# A minibinder against Paenibacillus thioredoxin

The starting design was a 71-residue helical minibinder against thioredoxin from Paenibacillus.

Target sequence: MNKELLSIEEIDAFIQNNRLSMLYFSQENCNVCHSVYPKLKDLLTKFPSIKLAHVDTSNVEEVVGKFLIFSVPTIIMFIDQRESFREGRFVQLGPLAARLQQLNDFWLKSNSGL

Starting binder: NPNKREFEKGMRALKREARKRGEPADAVERNIRELNTEEEARLMRKILLGRGYDREAVEALYDYAMEVVNQ

Here is the predicted structure of the unmutated complex.
């Protein structure tokens, strides 16, 4: 659950190896990032098929250009290596949970036998 | 507000270009509208120019973003 990615290669592998993947982009000195991340981790315990990883943009500076990240936190959801949606610092976890529930329900119906 | 008018024109051009490139136009628009500091506006400008987006559009976005974050 608390996986840290340290390079573009690790990020690409994470997205490729996990059909439902979410990346959380932060920086150590970001107070909002510190507040949001624990709540996001708790939320994702309801969705075990979604794999979460953390990226510190100070440690992997290339990611801001690669993913068009102008501010932190940024949350990006990937489905089969394609970005499905993203959220920023004003993310509301209630609406996010509802969206993840719909995605999870669709995913299970489409991928019976997991 | 003439800066806001130029911003909206720049945003339309940027989204059109992002769609042609297969980049997430609506998410990028939201990120730009949520910029909160001068540093974020400068990073947005640097990244978009570095990716080759139209300078006139990016500068219009930057100018208004800087106006808003300094209010």
């Amino acid at each position: 659950m608390n996986k840290e990615l340290l390079s573009i290669e690790e990020i690409d592998a994470f997205i490729q190896n996990n059909r439902l993947s979410m990346l959380y982009f932060s920086q150590e000195n970001c107070n909002v990032c510190h507040s949001v991340y624990p709540k996001l981790k708790d939320l994702l315990t309801k969705f075990p098929s979604i794999k979460l990883a953390h990226v510190d943009t100070s440690n992997v500076e290339e990611v801001v250009g690669k993913f068009l990240i102008f501010s932190v936190p940024t949350i990006i959801m990937f489905i089969d290596q394609r970005e499905s949606f993203r959220e920023g610092r004003f993310v509301q976890l209630g609406p996010l949970a509802a969206r993840l529930q719909q995605l999870n329900d669709f995913w299970l119906k489409s991928n019976s036998g997991l | 507000n003439p800066n806001k008018r130029e911003f909206e024109k720049g945003m339309r051009a940027l989204k059109r270009e992002a769609r042609k490139r297969g980049e997430p136009a609506d998410a990028v628009e939201r990120n730009i509208r949520e910029l909160n500091t001068e540093e974020e506006a400068r990073l947005m400008r640097k990244i978009l120019l570095g990716r080759g987006y139209d300078r006139e559009a990016v500068e219009a976005l930057y100018d208004y973003a800087m106006e808003v974050v300094n209010q």

Binder helices 2 and 3 gathered hydrophobic side chains around Phe70, in a target loop. Helix 2 also ran past target Arg86, Arg89 and Phe90, while the preceding binder loop reached target Leu68 and Glu83. All structures and outcomes here were computed by predicting and comparing interfaces; none was measured. Each trial made one swap in the template, the best design up to that point.

## 1. Pro24 to Asp

Swapping binder Pro24 to Asp was disfavored by the calculation. The loop proline had rested against target Glu83. The variant could not be placed reliably on the target, so its contacts offered no explanation, and the starting design remained the template.

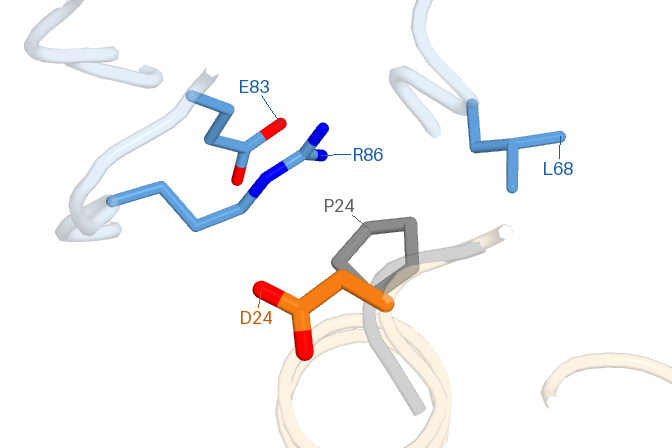
Pro24 to Asp near target Leu68, Glu83 and Arg86, with the old side chain gray, the new one orange and target residues blue. Here and below, any dashes link polar atoms that lie close in one sampled model; a bond that most other predictions lack is treated as absent in the text.

## 2. Glu23 to Phe

With binder Glu23 changed to Phe, computed binding went up. Glutamate at this loop position had touched target Leu68; the ring lay against both Leu68 and Phe67, plausibly a better match for that hydrophobic patch. Elsewhere, binder Arg30 gained a salt bridge to target Glu87, while binder Val28 lost contact with target Phe70. This variant became the template.

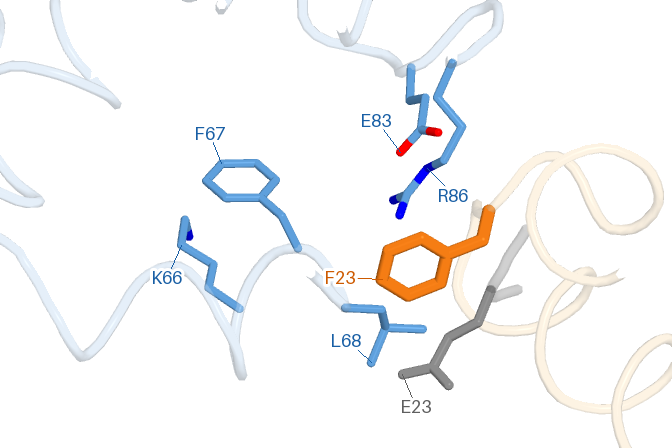
Glu23 to Phe beside target Phe67 and Leu68.

## 3. Ala27 to Gly

The binder swap Ala27 to Gly was predicted to be strongly beneficial. Alanine in helix 2 had leaned on target Arg86, which glycine only grazed. Binder Asn36 gained contact with target Arg89, and binder Arg51 lost its hydrogen bond to the backbone of target Gly65. Glycine usually costs helix stability, but removing the methyl group may have eased a tight fit. Gly27 was carried forward.

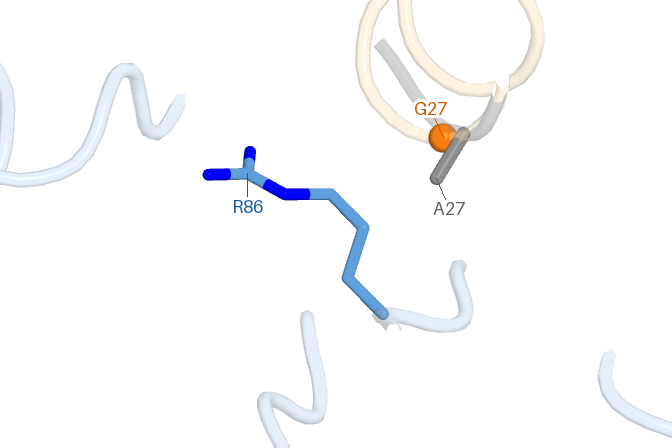
Ala27 to Gly opposite target Arg86.

## 4. Met44 to Glu

Computed binding fell sharply when binder Met44 was changed to Glu. The methionine, in helix 3, had helped enclose target Phe70, and the variant had no dependable placement. A carboxylate probably could not repay the cost of shedding water in such a nonpolar site. Met44 stayed.

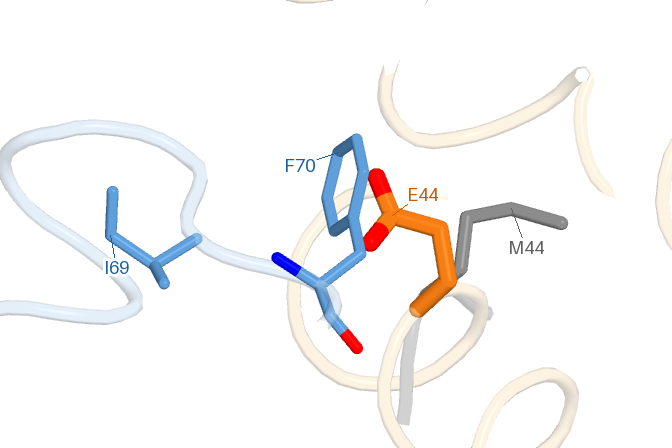
Met44 to Glu, laid onto the template's pose, near target Ile69 and Phe70.

## 5. Phe23 to Arg

Changing binder Phe23 to Arg gave a variant expected to be a weaker binder. Arginine still met target Leu68 and hydrogen-bonded to the backbone of target Lys66, but it gave up target Phe67. The salt bridge from binder Arg30 to target Glu87 also disappeared. The new bond apparently did not cover these losses, and Phe23 was kept.

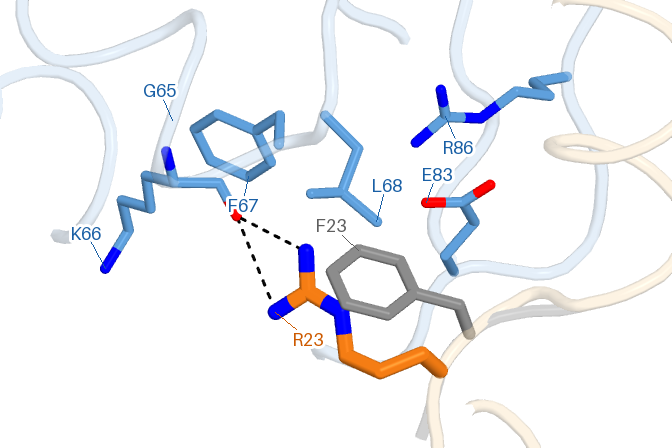
Phe23 to Arg beside target Lys66, Phe67 and Leu68.

## 6. Gly27 to Trp

The calculation strongly disfavored swapping binder Gly27 to Trp. Where glycine had scarcely reached target Arg86, the indole pressed against both Phe85 and Arg86. However, binder Asn31 lost its hydrogen bond to that arginine, and binder Val28 and Asn36 parted from target Leu68 and Arg89, respectively. The bulky ring may have gained its own contacts by displacing the helix. It was not kept.

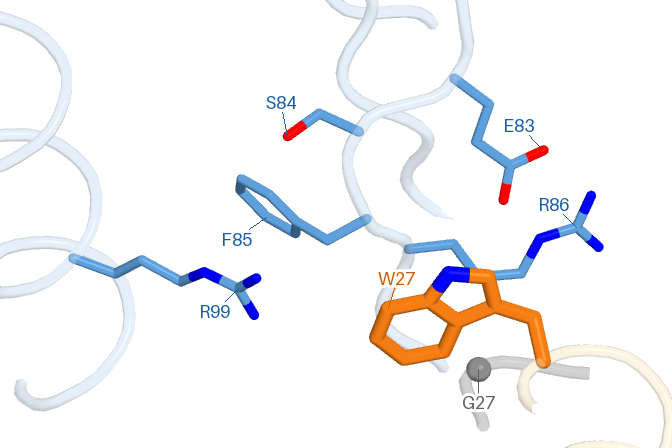
Gly27 to Trp against target Phe85 and Arg86.

## 7. Leu35 to Arg

Binder Leu35 to Arg was predicted to be highly deleterious. The leucine, in the loop after helix 2, had only brushed target Phe70, Ser71 and Arg89. No trustworthy arrangement emerged for the variant, so repulsion from target Arg89 remained just a possibility. The template was unchanged.

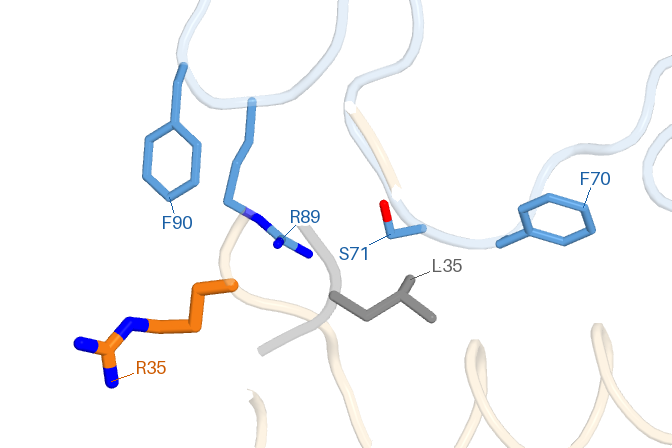
Leu35 to Arg, laid onto the template's pose, near target Phe70, Ser71 and Arg89.

## 8. Gly27 to Leu

Swapping binder Gly27 to Leu sent computed binding far down. The variant's position on the target was uncertain, and glycine stayed. With alanine, tryptophan and leucine all faring much worse than glycine, the likeliest reading was a lack of room opposite target Arg86.

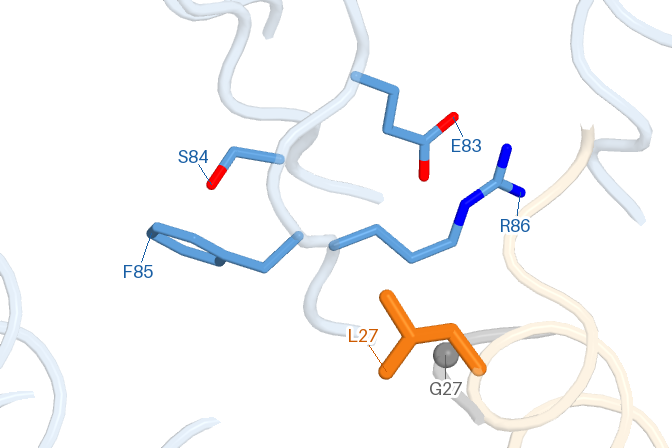
Gly27 to Leu near the target stretch from Glu83 to Arg86.

## 9. Leu35 to Phe

The variant with binder Leu35 changed to Phe was expected to bind much more weakly. The ring made fuller contact with target Phe70 than leucine had, but binder Asn36 lost its contact with target Arg89. Hydrophobicity alone seemed insufficient here, perhaps because the ring had the wrong size or shape. Leu35 was retained.

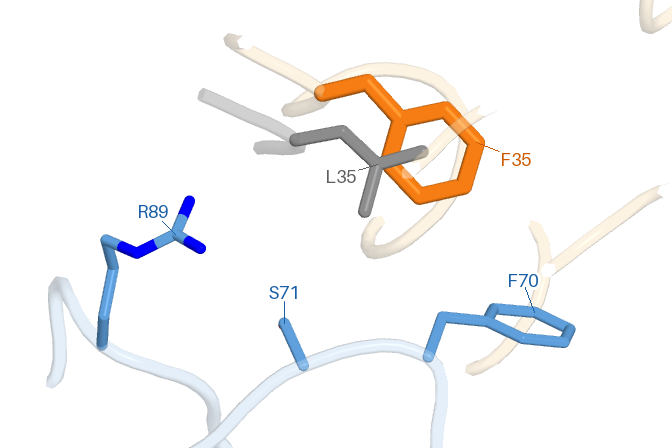
Leu35 to Phe beside target Phe70, Ser71 and Arg89.

## 10. Glu34 to Ile

Binder Glu34 to Ile was heavily disfavored by the calculation. At this helix 2 position, isoleucine preserved the backbone hydrogen bond to target Arg89 and the contact with target Phe90, and also reached target Gly88. Binder Asn36 came away from Arg89, but the contacts did not readily explain so large a drop. A negative charge near that arginine may have mattered. Glu34 stayed.

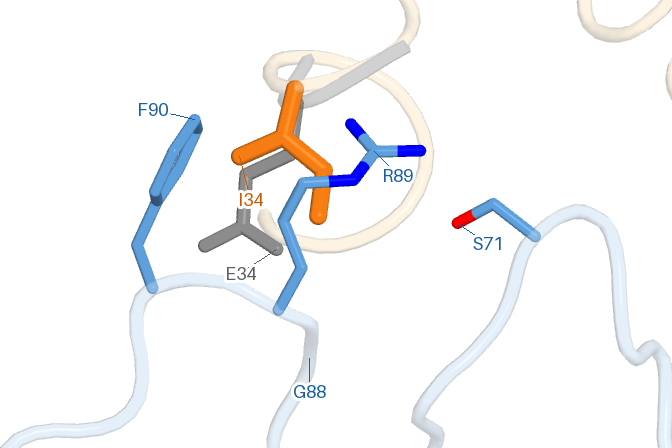
Glu34 to Ile near target Gly88, Arg89 and Phe90.

## 11. Leu35 to Asp

Computed binding dropped steeply on changing binder Leu35 to Asp. Aspartate skimmed target Phe70 and Ser71 but no longer reached target Arg89, to which binder Asn36 now hydrogen-bonded instead of packing. Leucine was kept. Its advantage over basic, aromatic and acidic replacements suggested a site suited to a medium aliphatic side chain.

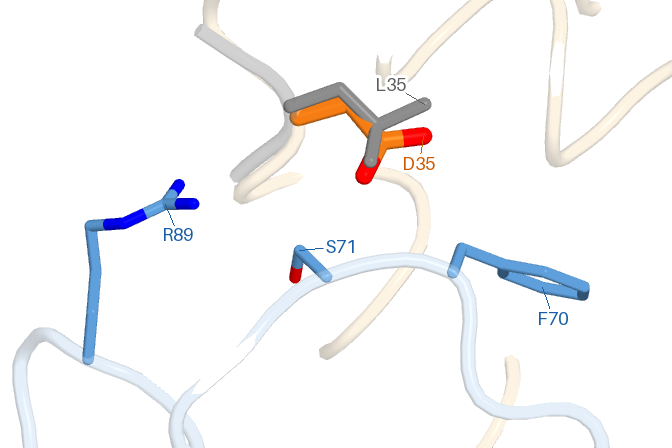
Leu35 to Asp near target Phe70, Ser71 and Arg89.

## 12. Leu48 to Arg

Changing binder Leu48 to Arg was predicted to be severely deleterious. This helix 3 leucine had sat against target Phe70, and the variant yielded no reliable complex. As at binder position 44, a charge probably disrupted the nonpolar surroundings of the ring. The template kept Leu48.

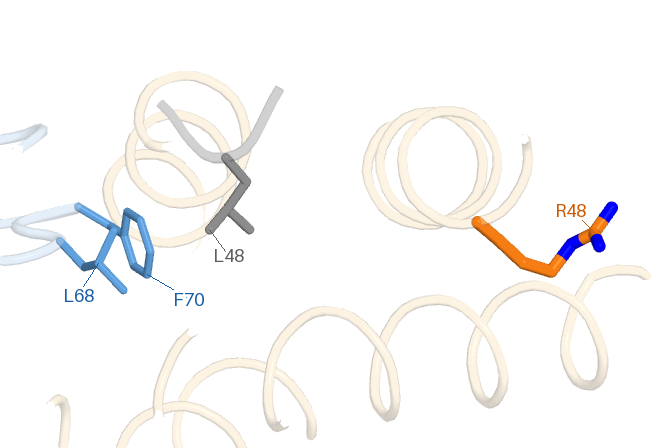
Leu48 to Arg, laid onto the template's pose, near target Leu68 and Phe70.

## 13. Pro24 to Asp

Binder Pro24 to Asp, now made alongside Phe23 and Gly27, was favored by the calculation. Proline had simply rested on target Glu83. Aspartate lay against target Glu83, Phe85 and Arg86, hydrogen-bonding through its own backbone to Glu83 and also bonding to the backbone of Arg86. Binder Val28 shifted from target Leu68 to Arg86, and binder Arg51 regained its bond to target Gly65.

The same swap had been disfavored in trial 1. Phe23, Gly27 or both may have positioned the loop to engage the target strand, though no variant separated their roles. Asp24 joined the template.

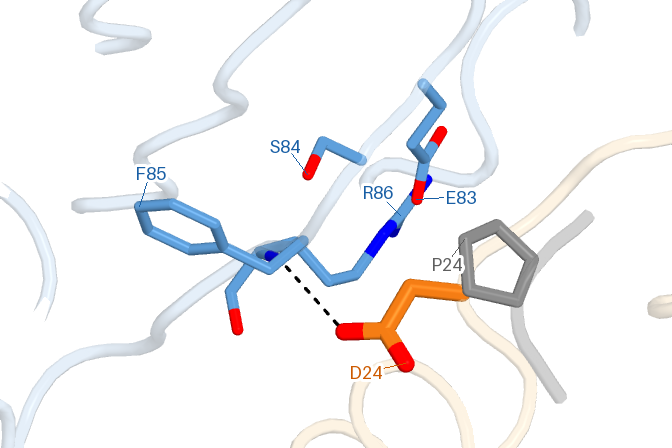
Pro24 to Asp along target Glu83, Ser84, Phe85 and Arg86.

## 14. Gly22 to Asn

The binder swap Gly22 to Asn was predicted to be neutral. The loop glycine had lain just within reach of target Glu83, whereas asparagine touched and hydrogen-bonded to target Arg82. A bond at the interface rim may offer little over one to water. Gly22 stayed.

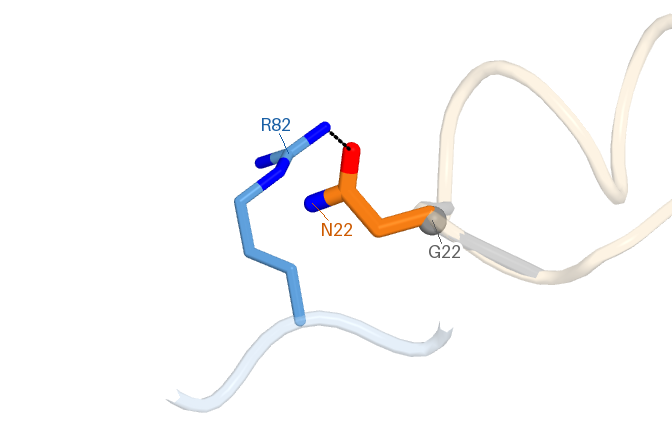
Gly22 to Asn beside target Arg82.

## 15. Tyr53 to Phe

Computed binding hardly moved when binder Tyr53 was changed to Phe. Either ring at this loop position contacted target Leu68, suggesting that the hydroxyl contributed little. Binder Arg51 gained a hydrogen bond to the backbone of target Lys66 without evident benefit, and the swap was not adopted.

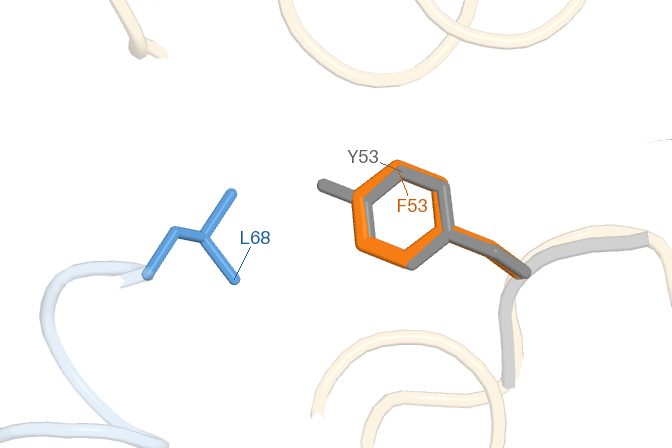
Tyr53 to Phe against target Leu68.

## 16. Asn36 to Glu

Binder Asn36 to Glu was neither favored nor disfavored by the calculation. The loop asparagine had made glancing contact with target Arg89 and Phe90; glutamate settled against Arg89 in a salt bridge. The cost of desolvating the charges may have offset their attraction. Asn36 remained.

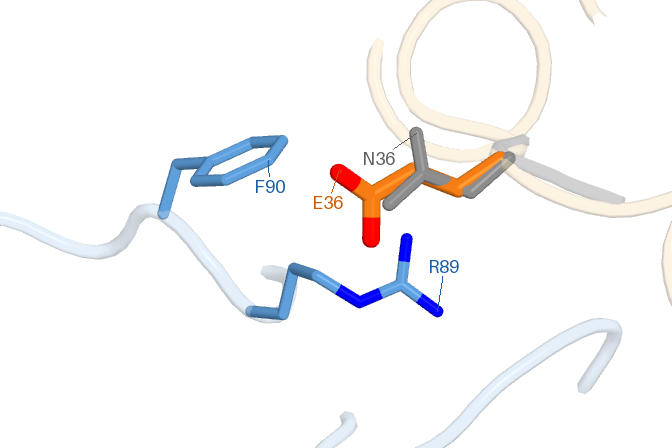
Asn36 to Glu near target Arg89 and Phe90.

## 17. Leu43 to Met

With binder Leu43 changed to Met, the design was expected to bind about as well as before. The helix 3 leucine had pressed on target Phe70, while methionine only grazed Ile69 and Phe70. Binder Val28 gained contact with that ring, perhaps compensating. The template was left as it was.

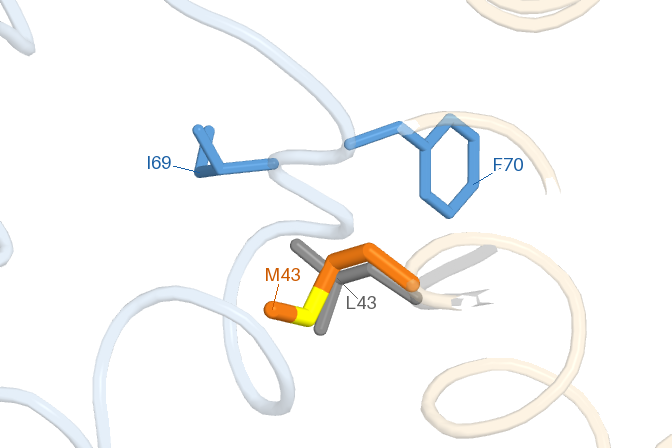
Leu43 to Met beside target Ile69 and Phe70.

## The best design and what the target wants

The best design was that of trial 13, combining Glu23 to Phe, Pro24 to Asp and Ala27 to Gly. It was expected to be a far stronger binder than the start, and its interface was predicted with confidence.

Final binder: NPNKREFEKGMRALKREARKRGFDADGVERNIRELNTEEEARLMRKILLGRGYDREAVEALYDYAMEVVNQ

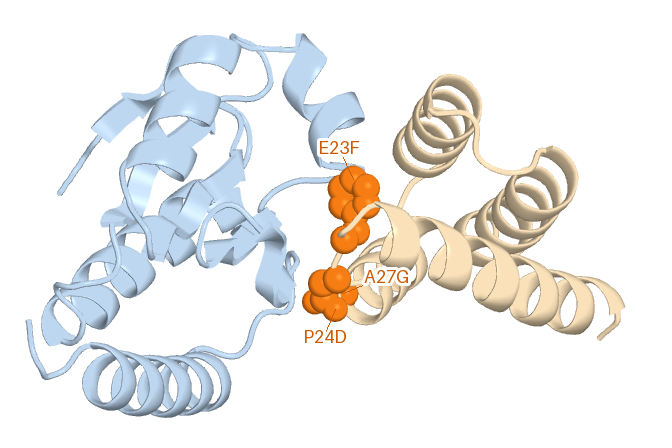
The final complex, with the target pale blue, the binder pale orange and side chains that differ from the start as orange spheres.

The predictions favored a nonpolar cradle for target Phe70, formed by binder Ile32, Leu35, Leu43, Met44, Ile47 and Leu48. They also favored an aromatic ring at binder position 23 against target Phe67 and Leu68, and glycine at 27 opposite target Arg86. With those two present, aspartate was preferred at binder position 24, where it hydrogen-bonded to the target strand. Polar contacts completed the interface: binder Arg30 paired with target Glu87, and binder Glu40 and the backbone of Glu34 held target Arg89.

The binder changes to avoid, by these predictions, were charges at 35, 44 or 48, an aromatic ring at 35, added bulk at 27, and replacing Phe23 with arginine or Glu34 with isoleucine. Conservative swaps at 43 and 53 were tolerated, while extra polar contacts from 22 and 36 brought no clear computed gain.